Q: The target is a putative ubiquitin-conjugating enzyme E2 from Oxymonadida, with this sequence: MTSQPVVVPRNFRLLDELQEGEKLVSDNRISFGAEGDDPLLHNWSAMLYGPENTRFVGRLYSVTIYCGDNYPKEPPTIQFTTKINLPCVDAQGRVIRDRVPLLKNWEYNNTIQKSLLALHEQMVLNKQLPQPAEGATY

The starting design is an 86-residue minibinder: DEELEKFLEEIDDLEASEELKEVFREPFREYYNQFLKKINNDDLDEEEEEEIEKRAGKELERYLKLFRRFFKRRKRRRKRRRRRRQ

Modelled complex:
């Protein structure tokens, strides 16, 4: 007897993630939410908080997130608007997928939240990198 | 089925274009049809069918609640933009 798994549709999955972002009121690492009123929930915005004991400390990093039509089969694309010096971020602020393990080895059950936490971890792993002027943008 | 029709009726009552309503209907139909496929295609006993039907109802109701919250926020934001333009 074979039981076929039921797959949550993309838009329902993104509604779940919208609710998860709302639950992060007291998280000191990240926040995120949907951008605008697009019913297909393609565009999101987020903040990453610079971790203690790093060169990022006390700074707020704005990012934009795009969940394409194939999300979550494919990872989101992420771009910093606040300048940051990280090996996984290119000169235009785009996150380089192959340099973030979670994004490189993307799995269907990965989320926007997990992606942002992976980027927060990159800040911790690169705590000594000198940073651009606080608040500068791309 | 009567359960899916209830969800679709709530979408039909929204103050929105038919194009936008269809964007909301599609995931409900897709998800519901997956549960129907399990019931119709899997070799299930009566208890297993009832459990799947119960889960389907709970899942669809939960997503309807999330959808209502999203639409209410969207409606308020569009109403505020129209007032600013006037």
């Amino acid at each position: 007897m074979t039981s076929q798994p039921v797959v949550v549709p993309r838009n329902f999955r993104l509604l779940d993630e919208l609710q998860e972002g709302e639950k992060l009121v007291s998280d000191n690492r990240i926040s995120f939410g949907a951008e605008g009123d697009d019913p297909l929930l393609h565009n999101w915005s987020a903040m990453l908080y610079g971790p203690e004991n790093t060169r990022f400390v006390g700074r707020l990093y704005s990012v934009t997130i795009y969940c394409g039509d194939n999300y979550p089969k494919e990872p989101p694309t992420i771009q910093f608007t606040t300048k940051i010096n990280l090996p996984c971020v290119d000169a235009q602020g785009r996150v380089i997928r192959d340099r973030v393990p979670l994004l490189k080895n993307w799995e269907y059950n990965n989320t926007i939240q997990k992606s942002l936490l992976a980027l927060h971890e990159q800040m911790v792993l690169n705590k000594q990198l000198p940073q651009p002027a606080e608040g500068a943008t791309y | 089925d009567e359960e899916l029709e209830k969800f679709l009726e709530e979408i039909d009552d929204l103050e929105a274009s038919e194009e936008l309503k269809e964007v909301f209907r599609e995931p409900f139909r897709e998800y519901y049809n997956q549960f129907l496929k399990k019931i119709n295609n899997d070799d299930l006993d009566e208890e297993e069918e009832e459990e799947i039907e119960k889960r389907a109802g709970k899942e669809l109701e939960r997503y309807l609640k999330l959808f209502r919250r999203f639409f209410k926020r969207r409606k308020r934001r569009r109403k505020r933009r129209r007032r600013r333009r006037q």

A: All structures and effects on binding here are computed predictions, presumably reasonable but not measured.

Q: What's the verdict on asparagine in place of the binder's Tyr31?

A: Strongly unfavourable, with much weaker predicted binding. From helix 2, the tyrosine lies against the target's Val6, Val7, Val8, Pro9 and Phe12. Asparagine reaches only the last two, and the binder's Lys38 loses its hydrogen bond to target Ser3. A short, polar side chain probably covers this greasy stretch poorly.

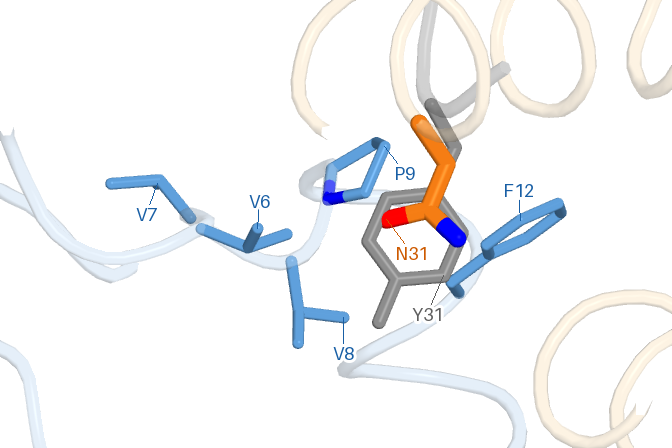
Asparagine (orange) in place of Tyr31 (gray), with target Val6, Val7, Val8, Pro9 and Phe12 in blue. Only one of the repeated predictions is pictured each time, with dashes for its possible hydrogen bonds; only those that persist from model to model count as bonds in the text.

Q: Is binding preserved, improved or reduced with methionine in place of Tyr31?

A: Reduced, in the prediction. Methionine keeps target Val6, Pro9 and Phe12 but misses Val7 and Val8. Being hydrophobic may explain why it costs less than asparagine, though it lacks the ring's breadth. The starting design remains the current lead.

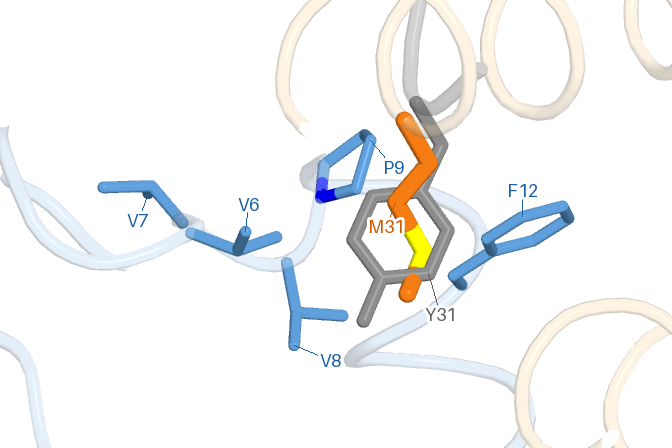
Methionine in place of Tyr31, with target Val6 through Pro9 and Phe12.

Q: Does lysine in place of Arg69 weaken or strengthen the binder's grip?

A: Neither, the modelled grip is essentially unchanged. Both side chains form a salt bridge from helix 3 to target Glu22, so either positive group seems to serve. The current lead keeps arginine.

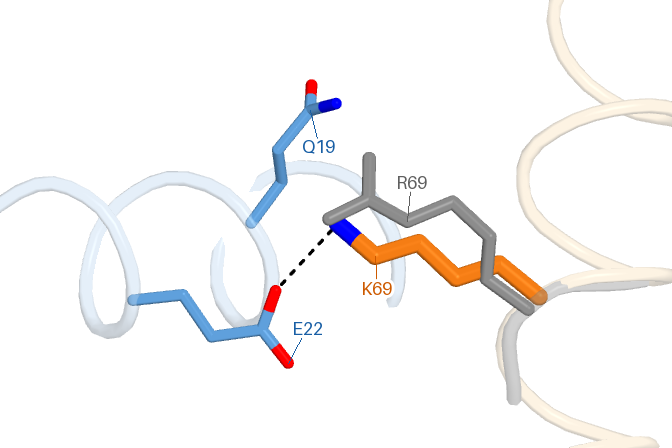
Lysine in place of Arg69, with target Gln19 and Glu22.

Q: What's the verdict on isoleucine in place of Gln34?

A: Unfavourable, with weaker computed binding. This helix 2 glutamine touches target Val6 and Val7 and hydrogen-bonds to the Val7 backbone. Isoleucine's side chain cannot make that bond and touches only Val6. The binder's Tyr31 and Lys38 lose contacts too, suggesting that glutamine helps hold this stretch of target in position.

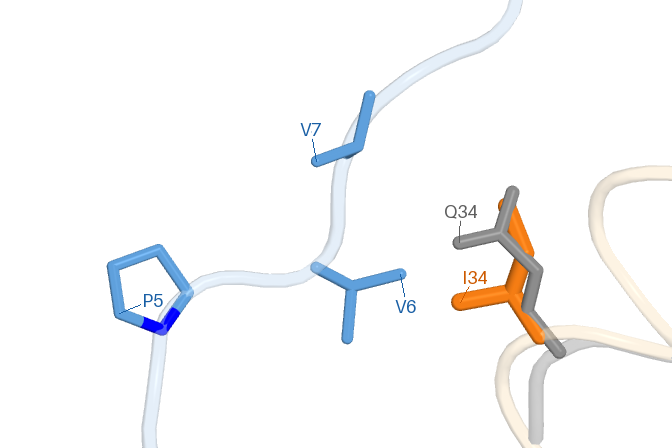
Isoleucine in place of Gln34, with target Pro5, Val6 and Val7.

Q: Is binding preserved, improved or reduced with methionine in place of Arg77?

A: Improved, by prediction, and the mutation enters the current lead. Methionine, on helix 3, still rests against target Gly36 but gives up arginine's hydrogen bond to its backbone, while binder Val23 leaves target Pro39. These contacts don't explain the gain. Removing one charge from an arginine-crowded helix might help.

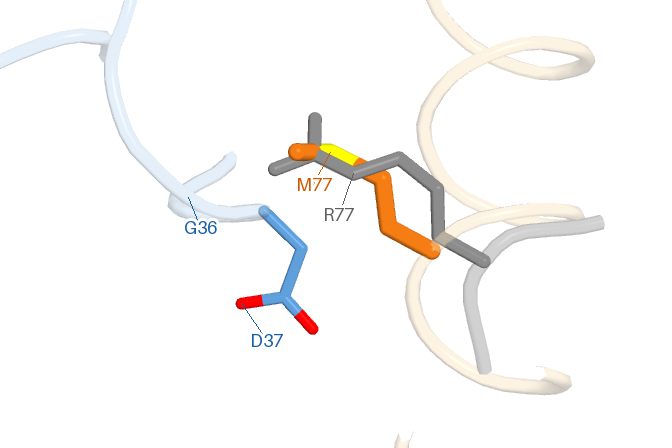
Methionine in place of Arg77, with target Gly36 and Asp37.

Q: Does tyrosine in place of Phe35 weaken or strengthen the grip?

A: It weakens the predicted grip, so it isn't kept. Either ring on helix 2 meets target Val6, and farther away the binder's Arg78 stops resting against target Asp37. Nothing local shows why the added hydroxyl hurts.

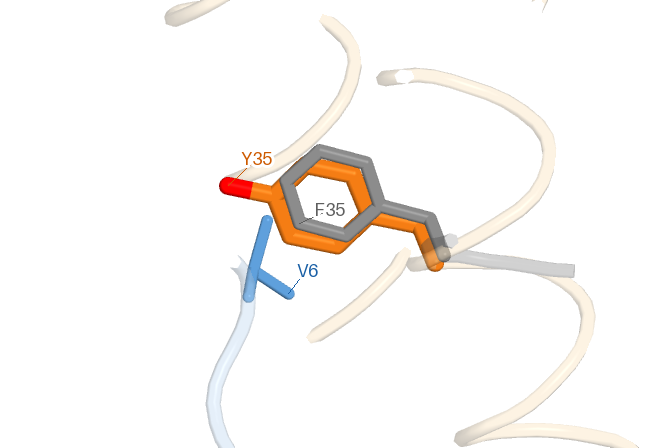
Tyrosine in place of Phe35, with target Val6.

Q: What's the verdict on lysine in place of Tyr31 together with methionine in place of Phe35?

A: Strongly unfavourable, with far weaker binding expected. The two rings cover the target's Val6 through Pro9 and Phe12, but the mutant cannot be placed reliably, so its contacts are unknown. A charge on that hydrophobic patch is a plausible problem, though this step doesn't separate the mutations.

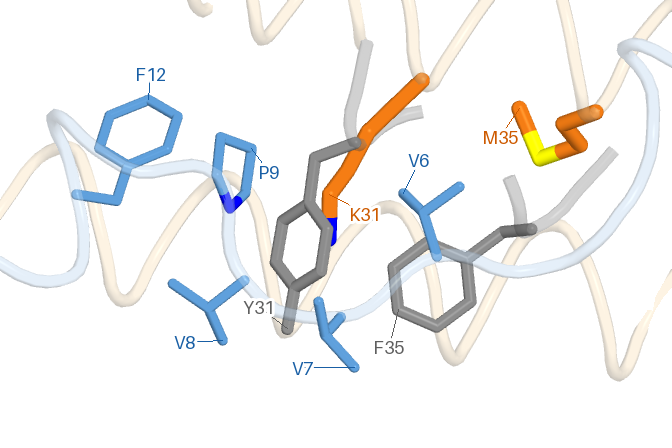
Lysine in place of Tyr31 and methionine in place of Phe35, with target Val6 through Pro9 and Phe12.

Q: Is binding preserved, improved or reduced with arginine in place of Leu60?

A: Reduced, as modelled. The helix 3 leucine only grazes target Phe12, and arginine finds no stable partner on the target. Helix 2 contacts shift: binder Val23 gains target Asn11 and Pro39, binder Phe24 trades Pro39 for Phe12, and binder Glu30 loses Pro9. Leucine may help position the binder's helices.

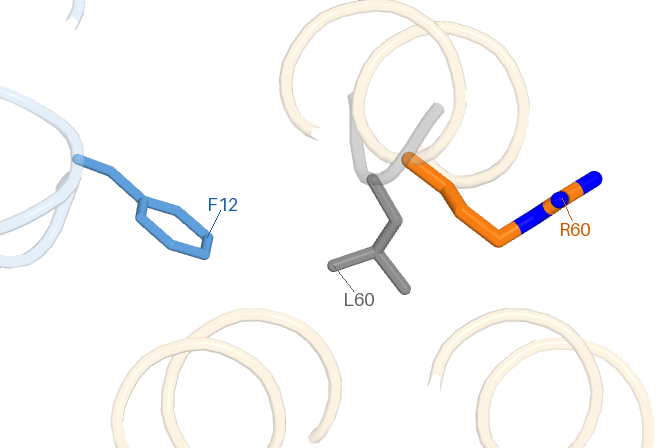
Arginine in place of Leu60, with target Phe12.

Q: Does tyrosine in place of Phe35, combined with lysine in place of Arg69, weaken or strengthen the grip?

A: It weakens the computed grip. The contact with target Val6 and the salt bridge to target Glu22 both survive. The single mutations point to the tyrosine as the likely cost, and the current lead stands.

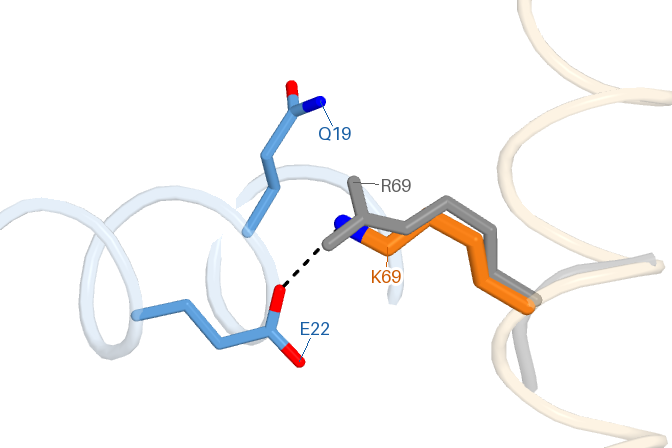
Lysine in place of Arg69, with target Gln19 and Glu22.

Q: What's the verdict on leucine in place of Phe70 with arginine in place of Met77?

A: Unfavourable, with weaker predicted binding. On helix 3, phenylalanine spans target Leu15, Pro39 and Leu41, whereas the smaller leucine touches only Leu15. Arginine regains its bond to the target's Gly36 backbone but undoes an earlier improvement, so leucine can't take all the blame.

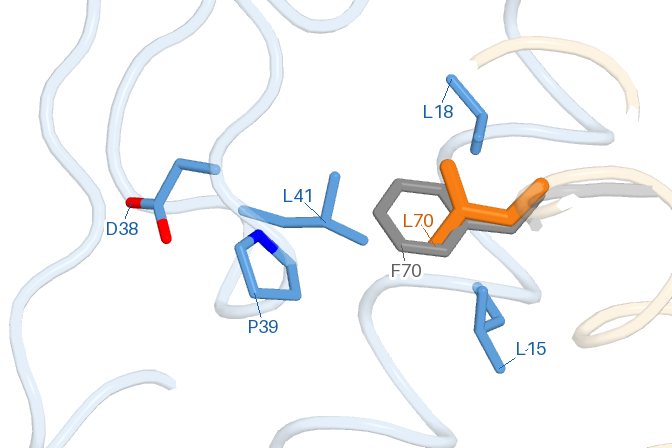
Leucine in place of Phe70, with target Leu15, Leu18, Pro39 and Leu41.

Q: Is binding preserved, improved or reduced with phenylalanine in place of Leu66?

A: Sharply reduced, in the prediction. Both residues reach target Leu15 and Gln19 from helix 3. However, the binder's Tyr31 loses target Val7, its Phe70 loses target Leu15, and its Arg73 loses a hydrogen bond to the backbone of target Ala34. The bulkier ring may wedge the surfaces apart.

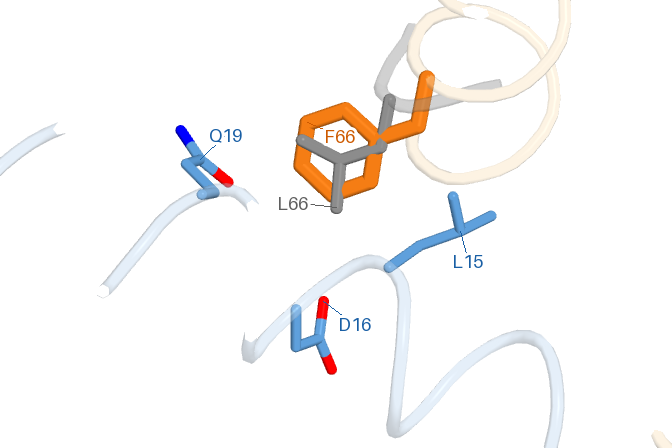
Phenylalanine in place of Leu66, with target Leu15, Asp16 and Gln19.

Q: Does tyrosine in place of Phe67, plus leucine in place of Phe70, weaken or strengthen the grip?

A: Neither, the expected grip is about the same, and the pair isn't adopted. On helix 3, Phe67 only brushes target Leu15, while tyrosine settles against it. Leucine this time retains target Leu15, Pro39 and Leu41, and binder Phe71 also reaches Pro39. A smaller hydrophobic residue at 70 seems tolerable when its neighbours contribute.

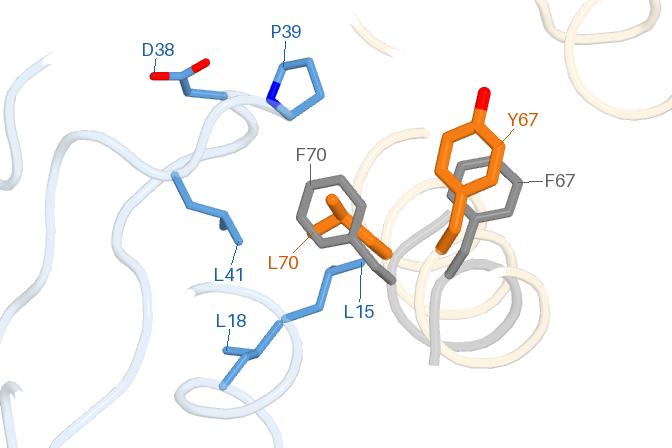
Leucine in place of Phe70 and tyrosine in place of Phe67, with target Leu15, Pro39 and Leu41.

Q: What's the verdict on asparagine in place of Tyr63?

A: Strongly unfavourable, with much weaker modelled binding. This helix 3 tyrosine contacts target Val8, Phe12 and Asp16 and hydrogen-bonds to the aspartate. Asparagine keeps only Phe12, apparently too short to span the site. New contacts elsewhere don't make up the loss.

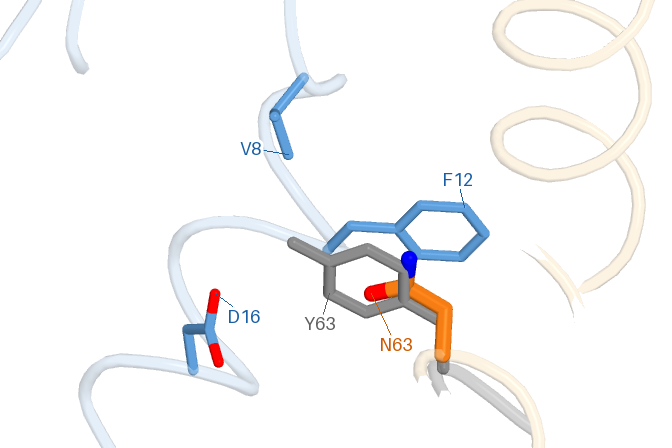
Asparagine in place of Tyr63, with target Val8, Phe12 and Asp16.

Q: Is binding preserved, improved or reduced with leucine in place of Phe35 and asparagine in place of Arg62?

A: Greatly reduced, by prediction. Leucine still meets target Val6, but on helix 3, arginine's salt bridge to target Asp16 gives way to a glancing touch. Losing that charge pair is a plausible cause, although neither mutation is seen alone.

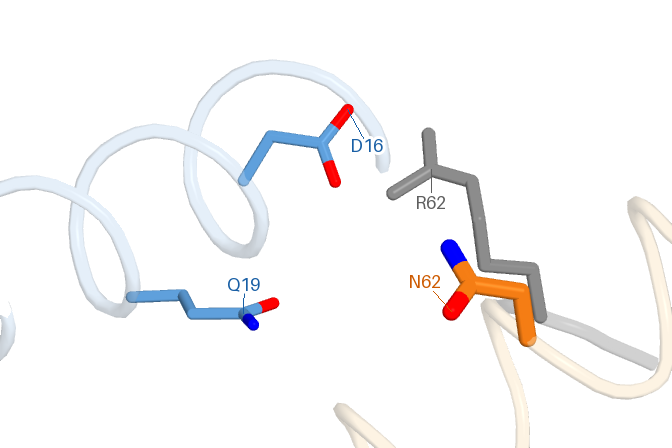
Asparagine in place of Arg62, with target Asp16 and Gln19.

Q: Does leucine in place of Lys38 weaken or strengthen the grip?

A: It weakens the predicted grip. Leucine, on helix 2, keeps the contact with target Val6 but cannot replace lysine's hydrogen bond to target Ser3. The binder's loop residue Asp42 also loses its bonds to that serine, so lysine's polar tip may support a small network.

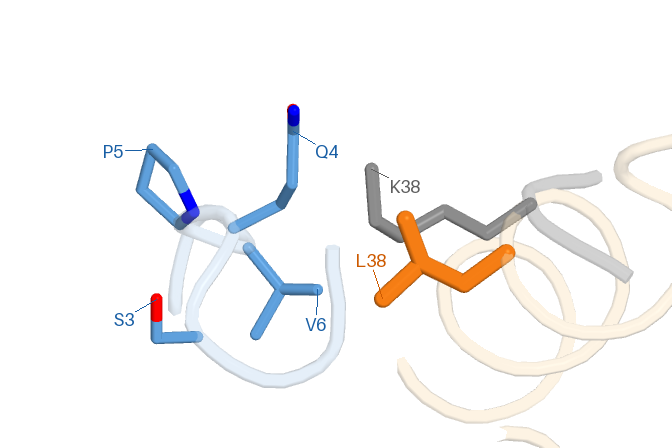
Leucine in place of Lys38, with target Ser3 through Val6.

Q: What's the verdict on valine in place of Phe28 with phenylalanine in place of Tyr63?

A: Unfavourable, with weaker computed binding. Valine on helix 2 still touches target Phe12, though binder Pro27 no longer does. Phenylalanine keeps target Val8, Phe12 and Asp16 but has no hydroxyl to bond with the aspartate. The missing bond, the reduced bulk at 28, or both could be responsible.

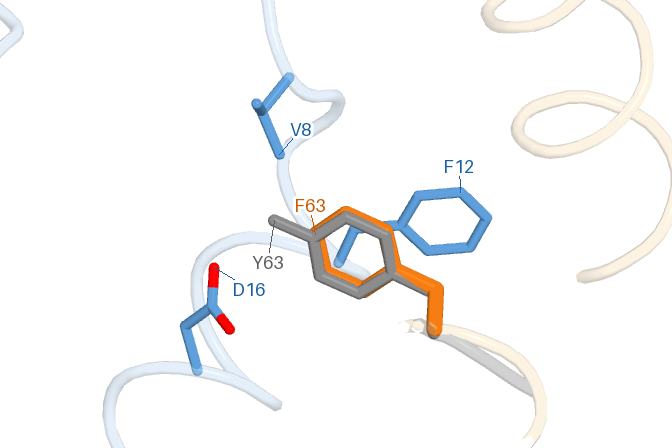
Phenylalanine in place of Tyr63, with target Val8, Phe12 and Asp16.

Q: Is binding preserved, improved or reduced with leucine in place of Phe28 and glutamate in place of Arg74?

A: Preserved, as modelled, and the current lead is unchanged. Leucine maintains contact with target Phe12. On helix 3, glutamate drops arginine's hydrogen bond to the backbone of target Asp37 and puts a like charge beside it, while binder Arg78 loses its salt bridge there. The contacts don't explain why this is tolerated.

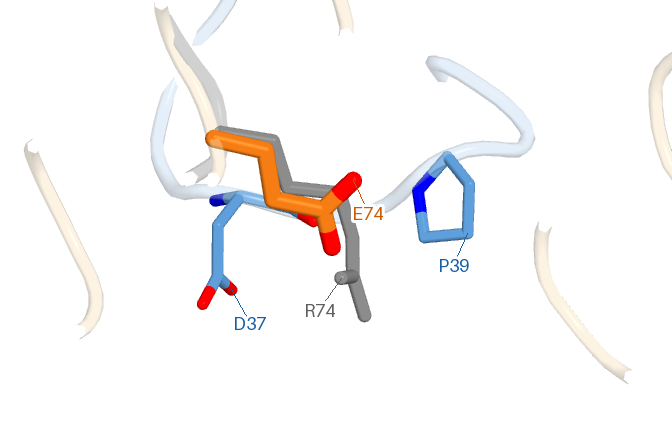
Glutamate in place of Arg74, with target Asp37 and Pro39.

Q: Does tyrosine in place of Phe35, together with leucine in place of Arg74, weaken or strengthen the grip?

A: It strengthens the predicted grip, and both mutations join the current lead. Tyrosine stays on target Val6. Leucine gives up the backbone bond to target Asp37 but lies against both Asp37 and Pro39. The binder's Pro27 and Arg73 also settle against target Asn11 and Ala34, respectively. Since the tyrosine alone is unfavourable, leucine probably supplies the gain, perhaps by matching the proline's nonpolar ring.

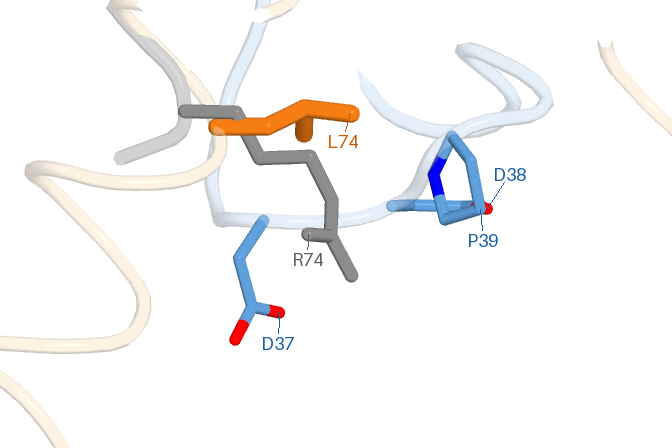
Leucine in place of Arg74, with target Asp37, Asp38 and Pro39.

Q: What's the verdict on histidine in place of Arg62?

A: Neutral. Predicted binding is essentially unchanged, and arginine stays. A hydrogen bond replaces the salt bridge to target Asp16, and binder Leu66 gains contact with that aspartate. A polar partner that reaches it may be enough, even without a full charge.

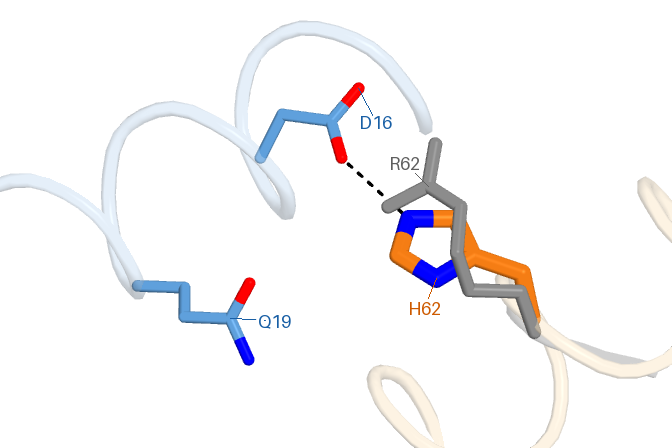
Histidine in place of Arg62, with target Asp16 and Gln19.

Q: Which design comes out best overall?

A: The one with tyrosine in place of Phe35, leucine in place of Arg74 and methionine in place of Arg77. Its interface is modelled with confidence, and it is predicted to bind better than the starting design.

Its sequence is: DEELEKFLEEIDDLEASEELKEVFREPFREYYNQYLKKINNDDLDEEEEEEIEKRAGKELERYLKLFRRFFKRLKRMRKRRRRRRQ

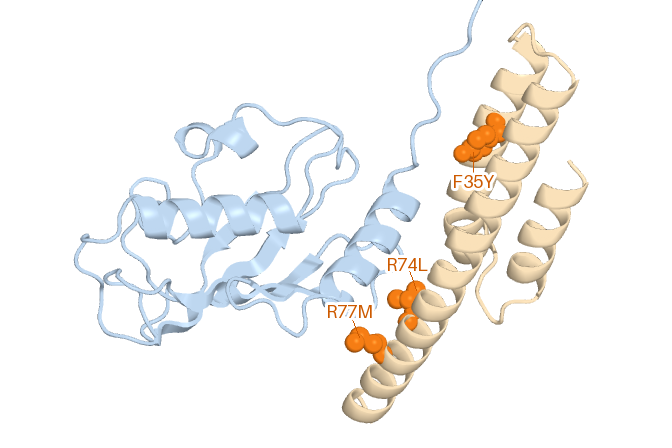
The final complex, with the target pale blue, the binder pale orange and side chains that differ from the start as orange spheres.

Q: What does this target want from a binder?

A: The predictions favour broad rings over the target's hydrophobic Val6 to Pro9 stretch and Phe12, supplied by the binder's Tyr31 and Tyr63. Around them, they favour polar side chains long enough to reach their partners: binder Gln34 for the target's Val7 backbone, Lys38 near target Ser3, arginine or histidine at 62 for target Asp16, and arginine or lysine at 69 for target Glu22.

Along binder helix 3, they favour leucine at 66 and a hydrophobic residue at 70 against target Leu15. The target's Gly36 to Pro39 loop is acidic, yet the predictions prefer nonpolar Leu74 and Met77 there, with the binder's Arg78 and Arg81 providing the salt bridges.

They argue against short polar residues at binder positions 31 and 63, purely greasy ones at 34 and 38, a bulky ring at 66 and arginine at 60. Tyrosine at 35 is carried along in the best design, but is not favoured on its own.